Engineer: The target is the NADPH-dependent FMN reductase-like domain-containing protein from Sphingomonadales, and the starting binder is an antibody Fv, with each chain numbered sequentially from its first residue.
Target sequence: MTVIALSARRRSLASFENAYAVAIQLRENTGVDQFVVRTDNPIQPFRVSRCRPHHPESLLALVA
Starting VH and VL sequences: VH: DVQLKQSGSSLVQPSQSLSVTCTVSGFSSTIYGDHWVRQSPGKGLEWLGVIWDDGKTSYNAAFISRLSITKDNSKSQVFFKMNSLQARDTAIYYCAREVFRSYGIGTLEYWGQGTSVTVSS VL: DIQVTQTPSSLSASLGGKVTITCKTSQDIYILLAWYQHKPGKGPRLLIHYSSRLEPGIPSRFSGSGSGRDYSFSISNLEPEDIATYYCLQRYKGSTFGGGTKLEIK

Backbone model:
């Protein structure tokens, strides 16, 4: 099991709480700020990214 | 200490435009949004729109046709302009800064003092 | 657009008492809801974000809870300084304030 595989799976989670938890874990593991993003995709409503979102997605949280 | 100072109150005639300037001072993060909110007797607080640090904007759909938010980073100023005012637009207009601080979730934490706008008959 | 229904529109309560205000949303907002206090002549003051997280400096007699579409906010041990209008704000998709609750204390 690798942290990346778990983190990729968690980044596709359908709840903000899980996406936020993934962002915290990634910030701790990588030392890089993480963005929790609201997508406009109902199948994947949240994701975690190292990069600031582009429209039409929006920033919900920053873990720095 | 972050402070938002708004330009003063206005008396506006119907169909005229409203302009409000919000000047931001104090320490700030590199990621933030400057939101505009109004308070009217009939509807309480109502969100109007936002301009983010990178200059991108988003507007409440009910106002998008007559609202423009711009900024001048060199002066730490945000400019709110709303066209075609009517009596129902009488309200106190606020700027507010969204920050992403200790717990990471964006909040409208810092608010201006408000600008009272009266649209006369 | 996400609709937010806040109840009641006004409350009258005694010093030392407790009040509860509710907000219902037209869709799940994933706990991304904040509570504000607004007094005349001042900008709104953030009390609680993420449904239940108390802002630094806000007394613990203020509390919030809820998830999904149903959220509540309570003030216990009411004090004269609590006279204000209270609003919820959803922050999941755009921003939508509740209609507000005017609190009076006898």
């Amino acid at each position: 099991m690798t942290v990346i595989a778990l983190s990729a799976r968690r980044r596709s989670l359908a709840s903000f709480e899980n996406a936020y938890a993934v962002a915290i874990q990634l910030r701790e593991n990588t030392g890089v700020d993480q963005f929790v993003v609201r997508t406009d995709n109902p199948i994947q409503p949240f994701r975690v990214s190292r990069c600031r979102p582009h429209h039409p997605e929006s920033l919900l949280a920053l873990v720095a | 200490d972050v402070q938002l100072k708004q330009s003063g109150s206005s008396l506006v005639q119907p169909s005229q435009s409203l302009s409000v300037t919000c000047t931001v001072s104090g320490f700030s993060s590199t990621i933030y949004g400057d939101h505009w909110v109004r308070q009217s007797p009939g509807k309480g607080l109502e969100w109007l729109g936002v301009i983010w640090d990178d200059g991108k904007t988003s507007y409440n759909a009910a106002f998008i046709s007559r609202l423009s938010i711009t900024k001048d980073n060199s002066k730490s100023q945000v400019f709110f302009k709303m066209n075609s005012l009517q009596a129902r637009d009488t309200a106190i207009y606020y700027c507010a800064r969204e920050v992403f601080r200790s717990y990471g979730i964006g909040t409208l934490e810092y608010w201006g003092q408000g600008t009272s706008v009266t649209v006369s008959s | 657009d996400i609709q937010v229904t806040q109840t009641p529109s006004s409350l009258s309560a005694s010093l030392g008492g407790k009040v509860t205000i509710t907000c219902k949303t037209s869709q799940d907002i994933y706990i991304l809801l904040a509570w504000y206090q607004h007094k005349p002549g001042k900008g709104p003051r953030l009390l609680i974000h993420y449904s239940s997280r108390l802002e630094p400096g806000i007394p613990s007699r203020f509390s919030g809870s809820g998830s999904g579409r149903d959220y509540s906010f309570s003030i216990s041990n009411l004090e004269p300084e609590d006279i204000a209008t209270y609003y919820c704000l959803q922050r999941y998709k755009g921003s939508t304030f509740g209609g507000g609750t005017k609190l009076e204390i006898k």

Analyst: The structures and binding outcomes discussed here all come from computer prediction, not from measurement.

Engineer: The first round puts proline in place of VL Leu32, in the first light-chain CDR loop. What happens?

Analyst: Predicted binding is reduced, so the starting design stays the reference. Leu32 rests against the target's Phe16 and Leu60, both hydrophobic. With proline the model gives no placement reliable enough to read contacts from. A likely reason is that proline's short, rigid ring is a poor substitute for leucine's side chain.

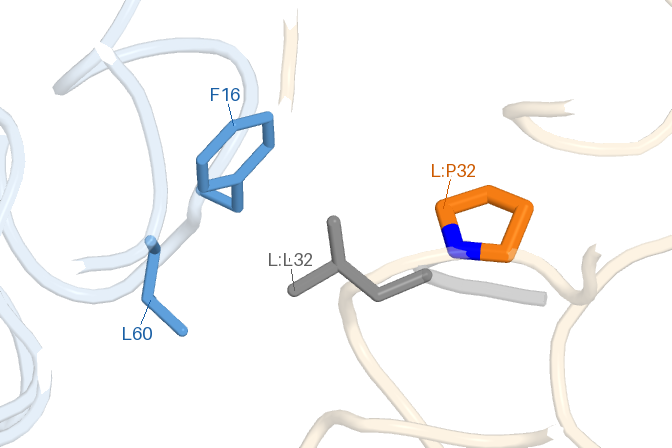
Proline in place of VL Leu32, with the old side chain in gray, the new one in orange and target residues Phe16 and Leu60 in blue. The close-ups each come from a single predicted structure, whose polar contacts are dashed; some don't hold up in repeat predictions, and the text doesn't count them.

Engineer: Next is VH Tyr103, in the third heavy-chain CDR loop, changed to arginine.

Analyst: The predicted effect is positive, and this version becomes the reference. Tyr103 offers only a backbone hydrogen bond to the target's Tyr20. Arg103 instead lies against Val63, and its side chain hydrogen-bonds to the backbone of Ala64. Nearby, VH Ser102 gains a backbone-to-backbone hydrogen bond with Ala64, and VL Tyr30 picks up contact with Pro45. Arginine's long, polar side chain probably helps by engaging the end of this target strand.

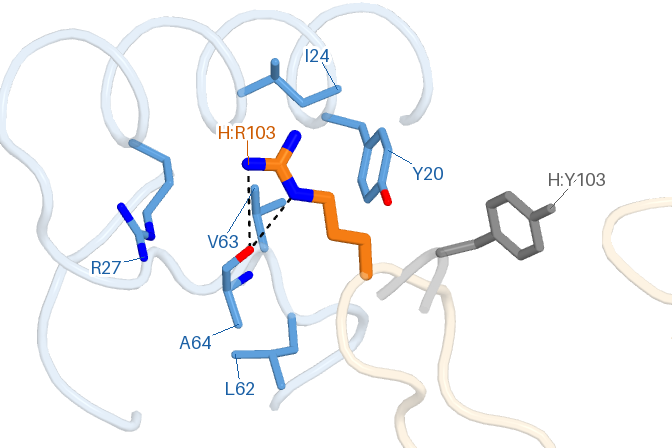
Arginine in place of VH Tyr103, shown with target residues Tyr20, Ile24, Arg27, Leu62, Val63 and Ala64.

Engineer: With Arg103 in place, what does proline do in place of VH Asp53, in the second heavy-chain CDR loop?

Analyst: It is predicted to destabilize the complex, and the reference holds. Asp53 forms a salt bridge with the target's Arg52; Pro53 hardly contacts that residue. VH Thr30 gains a backbone hydrogen bond to Arg52 and VH Lys56 now touches His55, while VL Tyr30 loses Pro45. The simplest inference is that proline, having no charge, cannot replace aspartate's attraction to arginine.

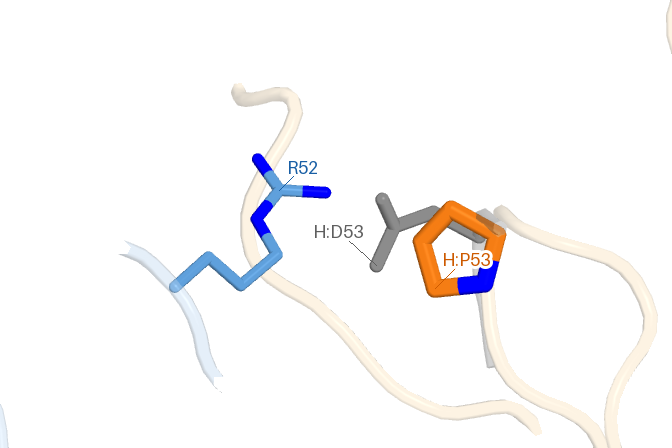
Proline in place of VH Asp53, with the old binder laid onto the new pose and target residue Arg52 drawn.

Engineer: What about phenylalanine in place of VH Gly104, beside the new arginine?

Analyst: Predicted affinity falls, so glycine stays. In the reference, Gly104 makes a backbone hydrogen bond to Tyr20 and a backbone-to-backbone one with Leu62. Phe104 keeps the first and loses the second. Its neighbors shift too: Arg103 adds a backbone hydrogen bond to Tyr20, but its side chain lets go of the Ala64 backbone, and Ser102 loses its own bond there. Perhaps the bulky ring does not fit where glycine has no side chain at all.

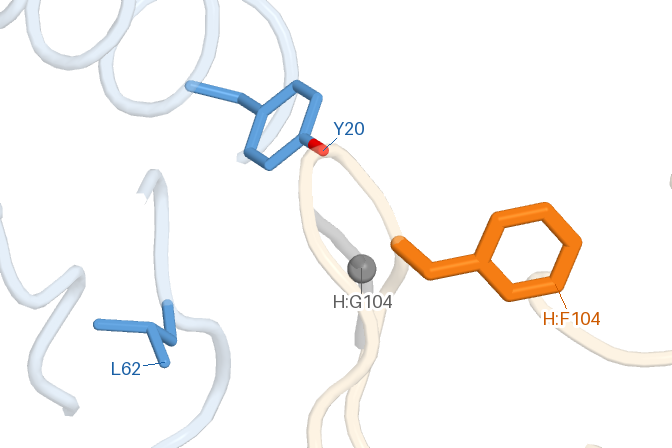
Phenylalanine in place of VH Gly104, shown with target residues Tyr20 and Leu62.

Engineer: Back to the light chain: isoleucine in place of VL Tyr30, in the first CDR loop.

Analyst: Predicted binding is much reduced, and the change is dropped. Tyr30 sits against the target's Pro45 and Phe46. Ile30 keeps Phe46 and reaches Phe16, but gives up Pro45. Elsewhere, Arg103 gains a salt bridge with Glu28 and a backbone hydrogen bond to Tyr20, Ser102 trades its backbone bond to Ala64 for one from its side chain, and VL Lys93 loses its salt bridge with Asp40. Losing tyrosine's aromatic ring beside proline and phenylalanine may matter, though the mixed contacts do not fully account for so large a drop.

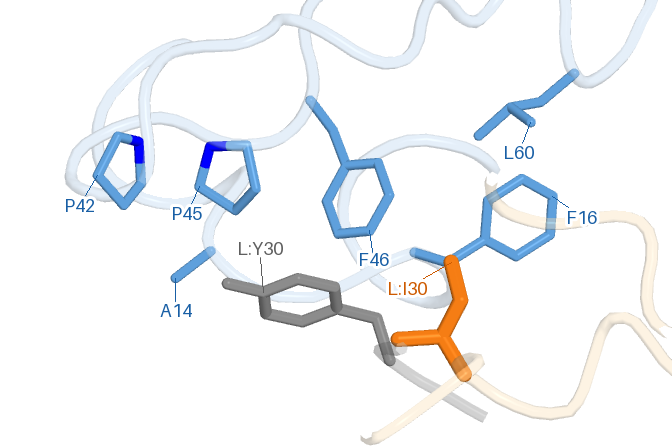
Isoleucine in place of VL Tyr30, shown with target residues Ala14, Phe16, Pro42, Pro45, Phe46 and Leu60.

Engineer: Now lysine in place of VH Phe100, in the third heavy-chain CDR loop.

Analyst: The predicted effect is strongly negative, and Phe100 remains. Its ring lies across Leu59, Leu60, Ala61 and Leu62 of the target. Lys100 swaps all of that for one side-chain hydrogen bond to the backbone of Leu60. VH Gly106 also loses its backbone pairing with Leu60, while VH Asp54 gains contact with Arg52. A positive charge is presumably a poor match for such a greasy patch.

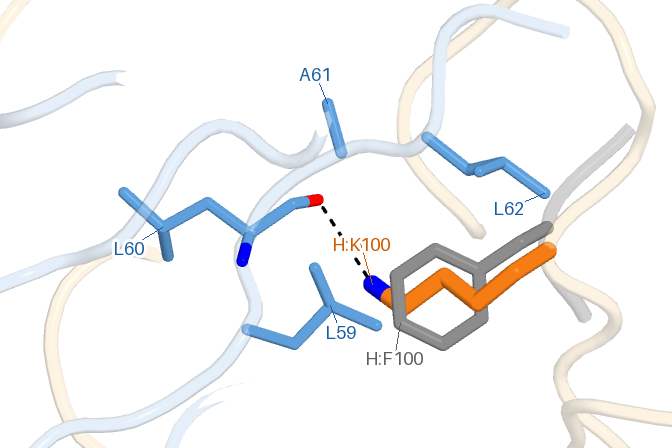
Lysine in place of VH Phe100, shown with target residues Leu59, Leu60, Ala61 and Leu62.

Engineer: VH Gly104 comes up again, this time replaced by arginine. Does a long, charged side chain fare differently from phenylalanine?

Analyst: No, predicted affinity is again lower, and the reference is unchanged. Arg104 keeps the backbone hydrogen bond to Tyr20 but loses the pairing with Leu62. Ser102 and Arg103 both lose their hydrogen bonds to Ala64, and Arg103 also leaves Val63, gaining only a backbone bond to Tyr20. Added size at this position again seems to disturb the loop.

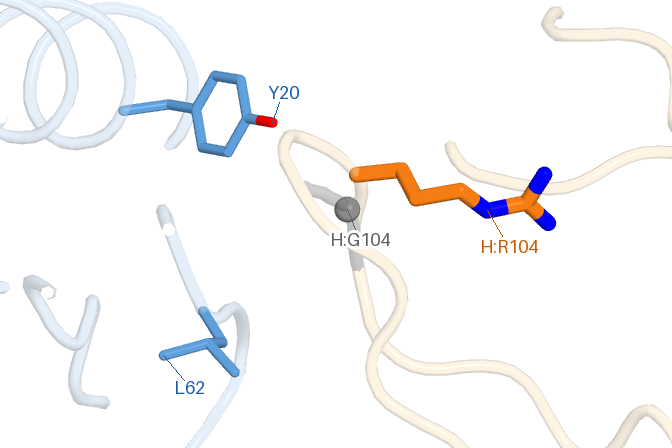
Arginine in place of VH Gly104, shown with target residues Tyr20 and Leu62.

Engineer: This round makes two changes: aspartate in place of VH Ile31, in the first heavy-chain CDR loop, and glutamate in place of VL Lys93, in the third light-chain CDR loop.

Analyst: Together they are predicted to destabilize the complex badly, so neither is kept. In the reference, Ile31 touches Phe35 and Leu62, while Lys93 pairs with Asp40 despite lying against the like-charged Arg38. The model places neither new side chain with confidence. Aspartate's charge probably suits Phe35 and Leu62 poorly, but the round cannot say how much each change contributes.

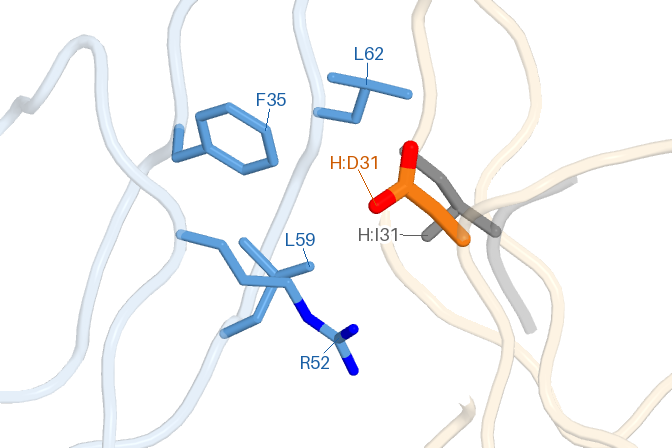
Aspartate in place of VH Ile31, shown with target residues Phe35, Arg52, Leu59 and Leu62.

Engineer: Another pair: leucine in place of VH Asp54, in the second heavy-chain CDR loop, and methionine in place of VL Tyr30.

Analyst: Predicted binding drops sharply, and both are set aside. Asp54 has only a marginal contact with Arg52, whereas Tyr30 sits against Pro45 and Phe46. Neither replacement gets a trustworthy position. Loss of the tyrosine ring is a plausible factor, but the two changes are not separated.

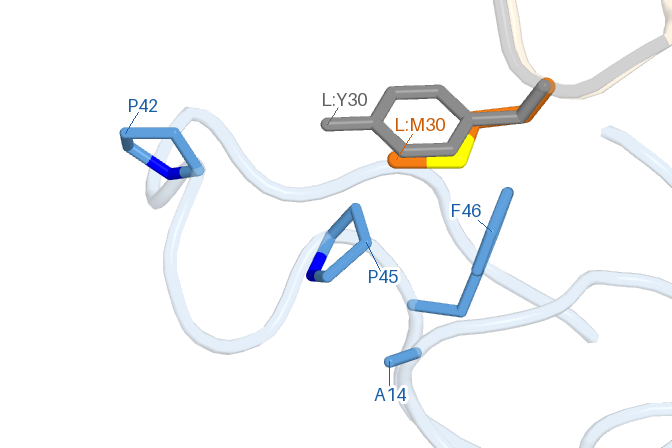
Methionine in place of VL Tyr30, with the variant laid onto the earlier design's pose and target residues Ala14, Pro42, Pro45 and Phe46 drawn.

Engineer: What does tyrosine do in place of VL Arg91, in the third light-chain CDR loop?

Analyst: Predicted affinity is lower, so Arg91 stays. The contacts do not explain it: arginine and tyrosine alike only graze Leu60, and no other contact changes are seen.

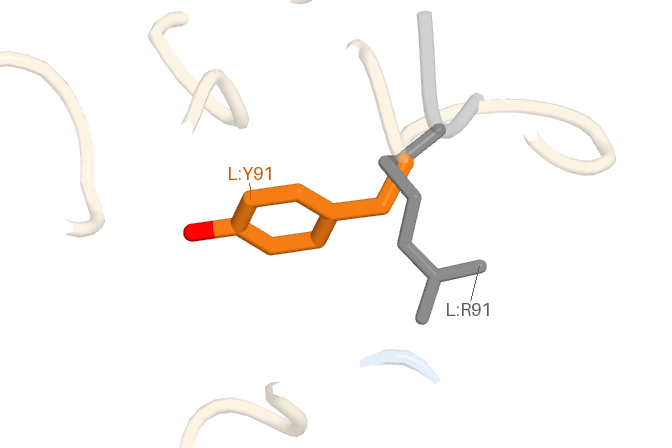
Tyrosine in place of VL Arg91, with no target residue close enough to be drawn.

Engineer: Aspartate in place of VH Gly104 tries a smaller, negatively charged side chain there.

Analyst: That too is predicted to weaken binding, and glycine is retained. The pattern matches arginine's: the Tyr20 backbone bond survives, the Leu62 pairing goes, Ser102 and Arg103 lose Ala64, and Arg103 leaves Val63 for a backbone bond to Tyr20. Since opposite charges give the same result, the presence of a side chain looks more important than its charge.

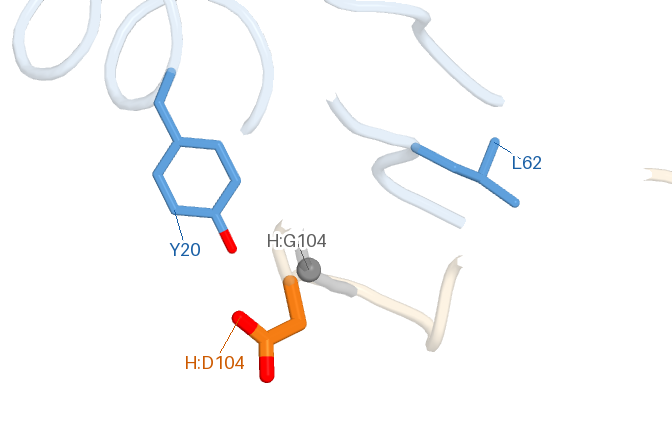
Aspartate in place of VH Gly104, shown with target residues Tyr20 and Leu62.

Engineer: And tryptophan in place of VH Asp53?

Analyst: Predicted affinity falls steeply; the reference keeps Asp53. The salt bridge with Arg52 has no dependable replacement, because the model cannot settle where Trp53 goes. As with proline, the missing negative charge is the likeliest reason.

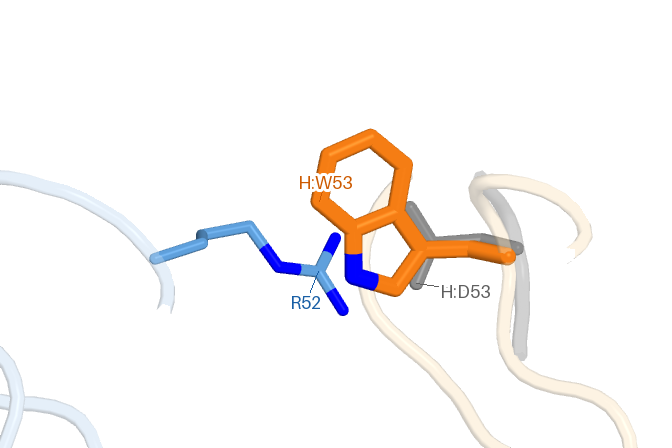
Tryptophan in place of VH Asp53, with the variant laid onto the earlier design's pose and target residue Arg52 drawn.

Engineer: Two changes again: methionine in place of VH Phe100, and tryptophan in place of VL Arg53, in the second light-chain CDR loop.

Analyst: The pair has a negative predicted effect and is not adopted. Met100 still covers Leu59, Ala61 and Leu62 but no longer Leu60, and Gly106 loses its backbone pairing with Leu60. Arg53 has only a faint contact with Glu17, and Trp53 holds none steadily. VH Lys56 gains a side-chain hydrogen bond to the backbone of Pro53. Methionine's lack of an aromatic ring may count against it, but the blame cannot be divided.

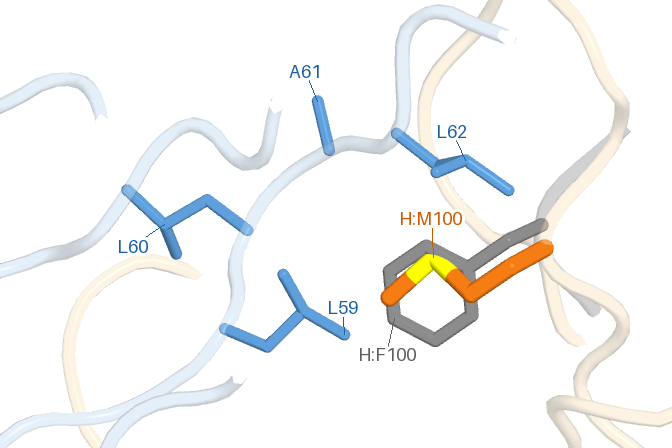
Methionine in place of VH Phe100, shown with target residues Leu59, Leu60, Ala61 and Leu62.

Engineer: Next, tyrosine in place of VH Asp54 is combined with methionine in place of VH Gly104.

Analyst: Predicted binding is greatly reduced, and the reference stands. Tyr54 actually gains contacts, touching Arg52 and His54 and hydrogen-bonding to the backbone of His55, and Lys56 reaches His55. Met104, however, loses both of glycine's hydrogen bonds, to Tyr20 and Leu62. Arg103 gains a backbone bond to Tyr20, and Ser102 now holds the Ala64 backbone through its side chain instead of its backbone. Lost pairing at 104 may outweigh the gains, though the changes are untested apart.

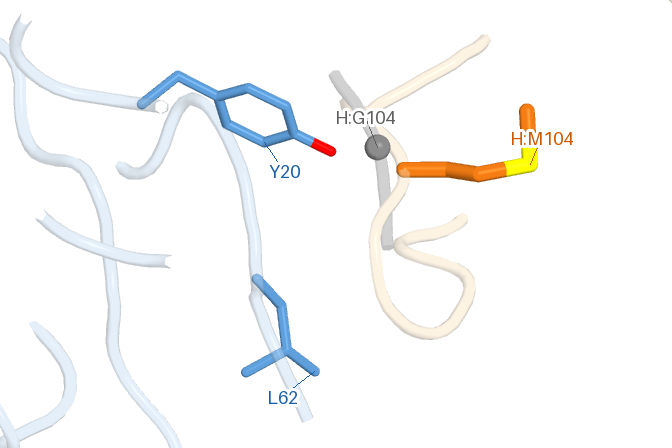
Methionine in place of VH Gly104, shown with target residues Tyr20 and Leu62.

Engineer: VL Leu32 returns, now replaced by phenylalanine.

Analyst: Predicted affinity rises, and Phe32 joins Arg103 in the reference. It keeps leucine's contacts with Phe16 and Leu60 and adds Phe46, at the cost of Gly104's backbone hydrogen bond to Tyr20. A larger, aromatic side chain plausibly suits this hydrophobic surface better.

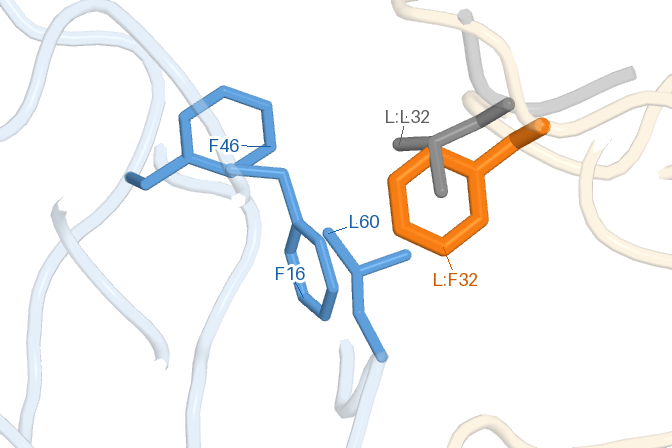
Phenylalanine in place of VL Leu32, shown with target residues Phe16, Phe46 and Leu60.

Engineer: Then isoleucine in place of VH Thr107, late in the third heavy-chain CDR loop, together with serine in place of VL Ile31.

Analyst: The pair is predicted to stabilize the complex, and both changes carry forward. Neither position holds a steady target contact before or after. Gly104 regains its backbone bond to Tyr20 and VL Tyr92 reaches Leu60, while Phe32 loses Phe46. Those shifts do not clearly explain the gain, nor show which change matters.

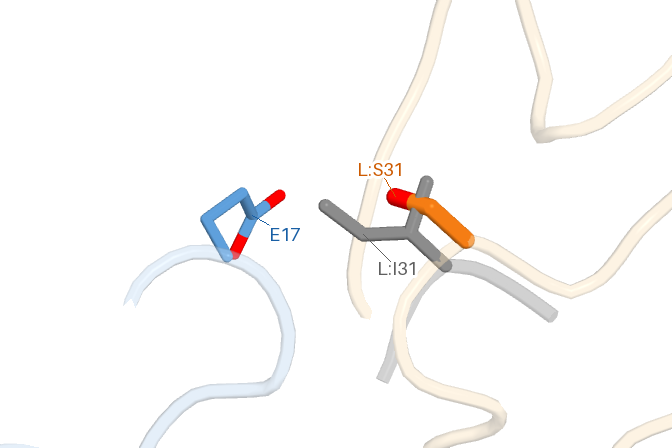
Serine in place of VL Ile31, shown with target residue Glu17.

Engineer: On that updated reference, what does tryptophan do in place of VH Arg103?

Analyst: Predicted binding is reduced, so arginine stays. Trp103 lies against Tyr20 but gives up Val63 and the hydrogen bond to the Ala64 backbone, and Ser102 loses its backbone bond to Ala64 as well. Tryptophan's large ring apparently does not make up for arginine's polar reach.

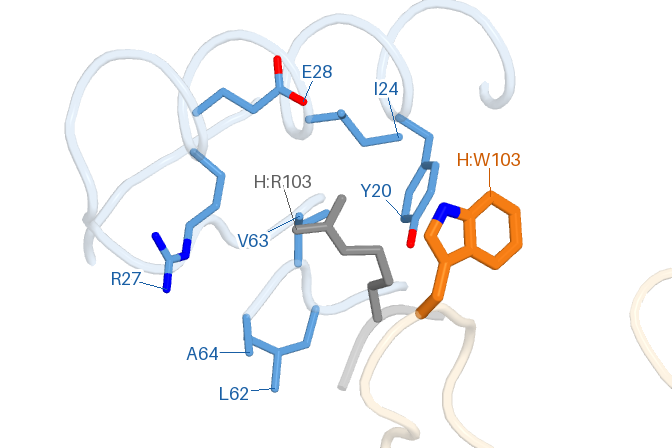
Tryptophan in place of VH Arg103, shown with target residues Tyr20, Ile24, Arg27, Glu28, Leu62, Val63 and Ala64.

Engineer: So which design finishes best?

Analyst: The one with VH Arg103 and Ile107 and VL Ser31 and Phe32. Its predicted affinity is far higher than the starting design's, although the modelled interface is only moderately confident.
Final VH and VL sequences: VH: DVQLKQSGSSLVQPSQSLSVTCTVSGFSSTIYGDHWVRQSPGKGLEWLGVIWDDGKTSYNAAFISRLSITKDNSKSQVFFKMNSLQARDTAIYYCAREVFRSRGIGILEYWGQGTSVTVSS VL: DIQVTQTPSSLSASLGGKVTITCKTSQDIYSFLAWYQHKPGKGPRLLIHYSSRLEPGIPSRFSGSGSGRDYSFSISNLEPEDIATYYCLQRYKGSTFGGGTKLEIK

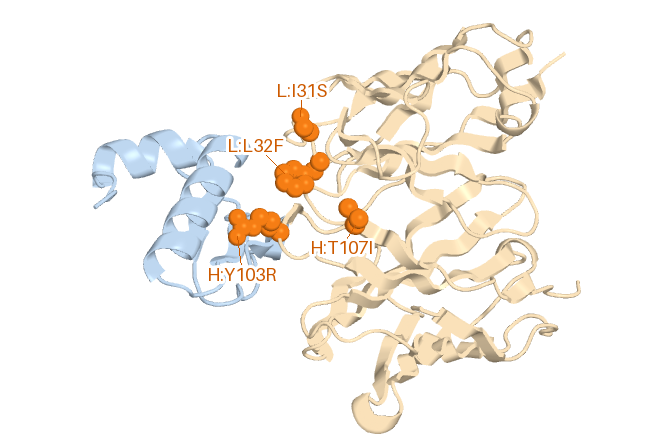
The whole final complex, with the target in pale blue, the binder in pale orange and the side chains that differ from the start as orange spheres.

Engineer: What does this target want from a binder?

Analyst: The predictions favor a third heavy-chain loop that lies along target residues 59 to 64. Position 100 wants a large hydrophobic side chain: lysine fares far worse, and methionine does worse in a paired round. Position 103 favors arginine over tyrosine or tryptophan. Position 104 should stay glycine, since phenylalanine, arginine and aspartate each lower predicted affinity, and methionine does no better in company.

Elsewhere on VH, position 53 needs a negative charge facing Arg52; proline and tryptophan both lose it. Ile31 appears to suit Phe35 and Leu62, though its only test is shared with Lys93.

On VL, position 32 favors phenylalanine over leucine, and leucine over proline, against Phe16 and Leu60. Position 30 favors tyrosine: isoleucine alone is much worse, and methionine fails only in combination. Arg91 is best kept, for reasons the contacts do not reveal. Ile107 on VH and Ser31 on VL help as a pair, with their separate shares unknown.

The main things to avoid are charge against the hydrophobic strand, loss of the charge facing Arg52, and any side chain at position 104.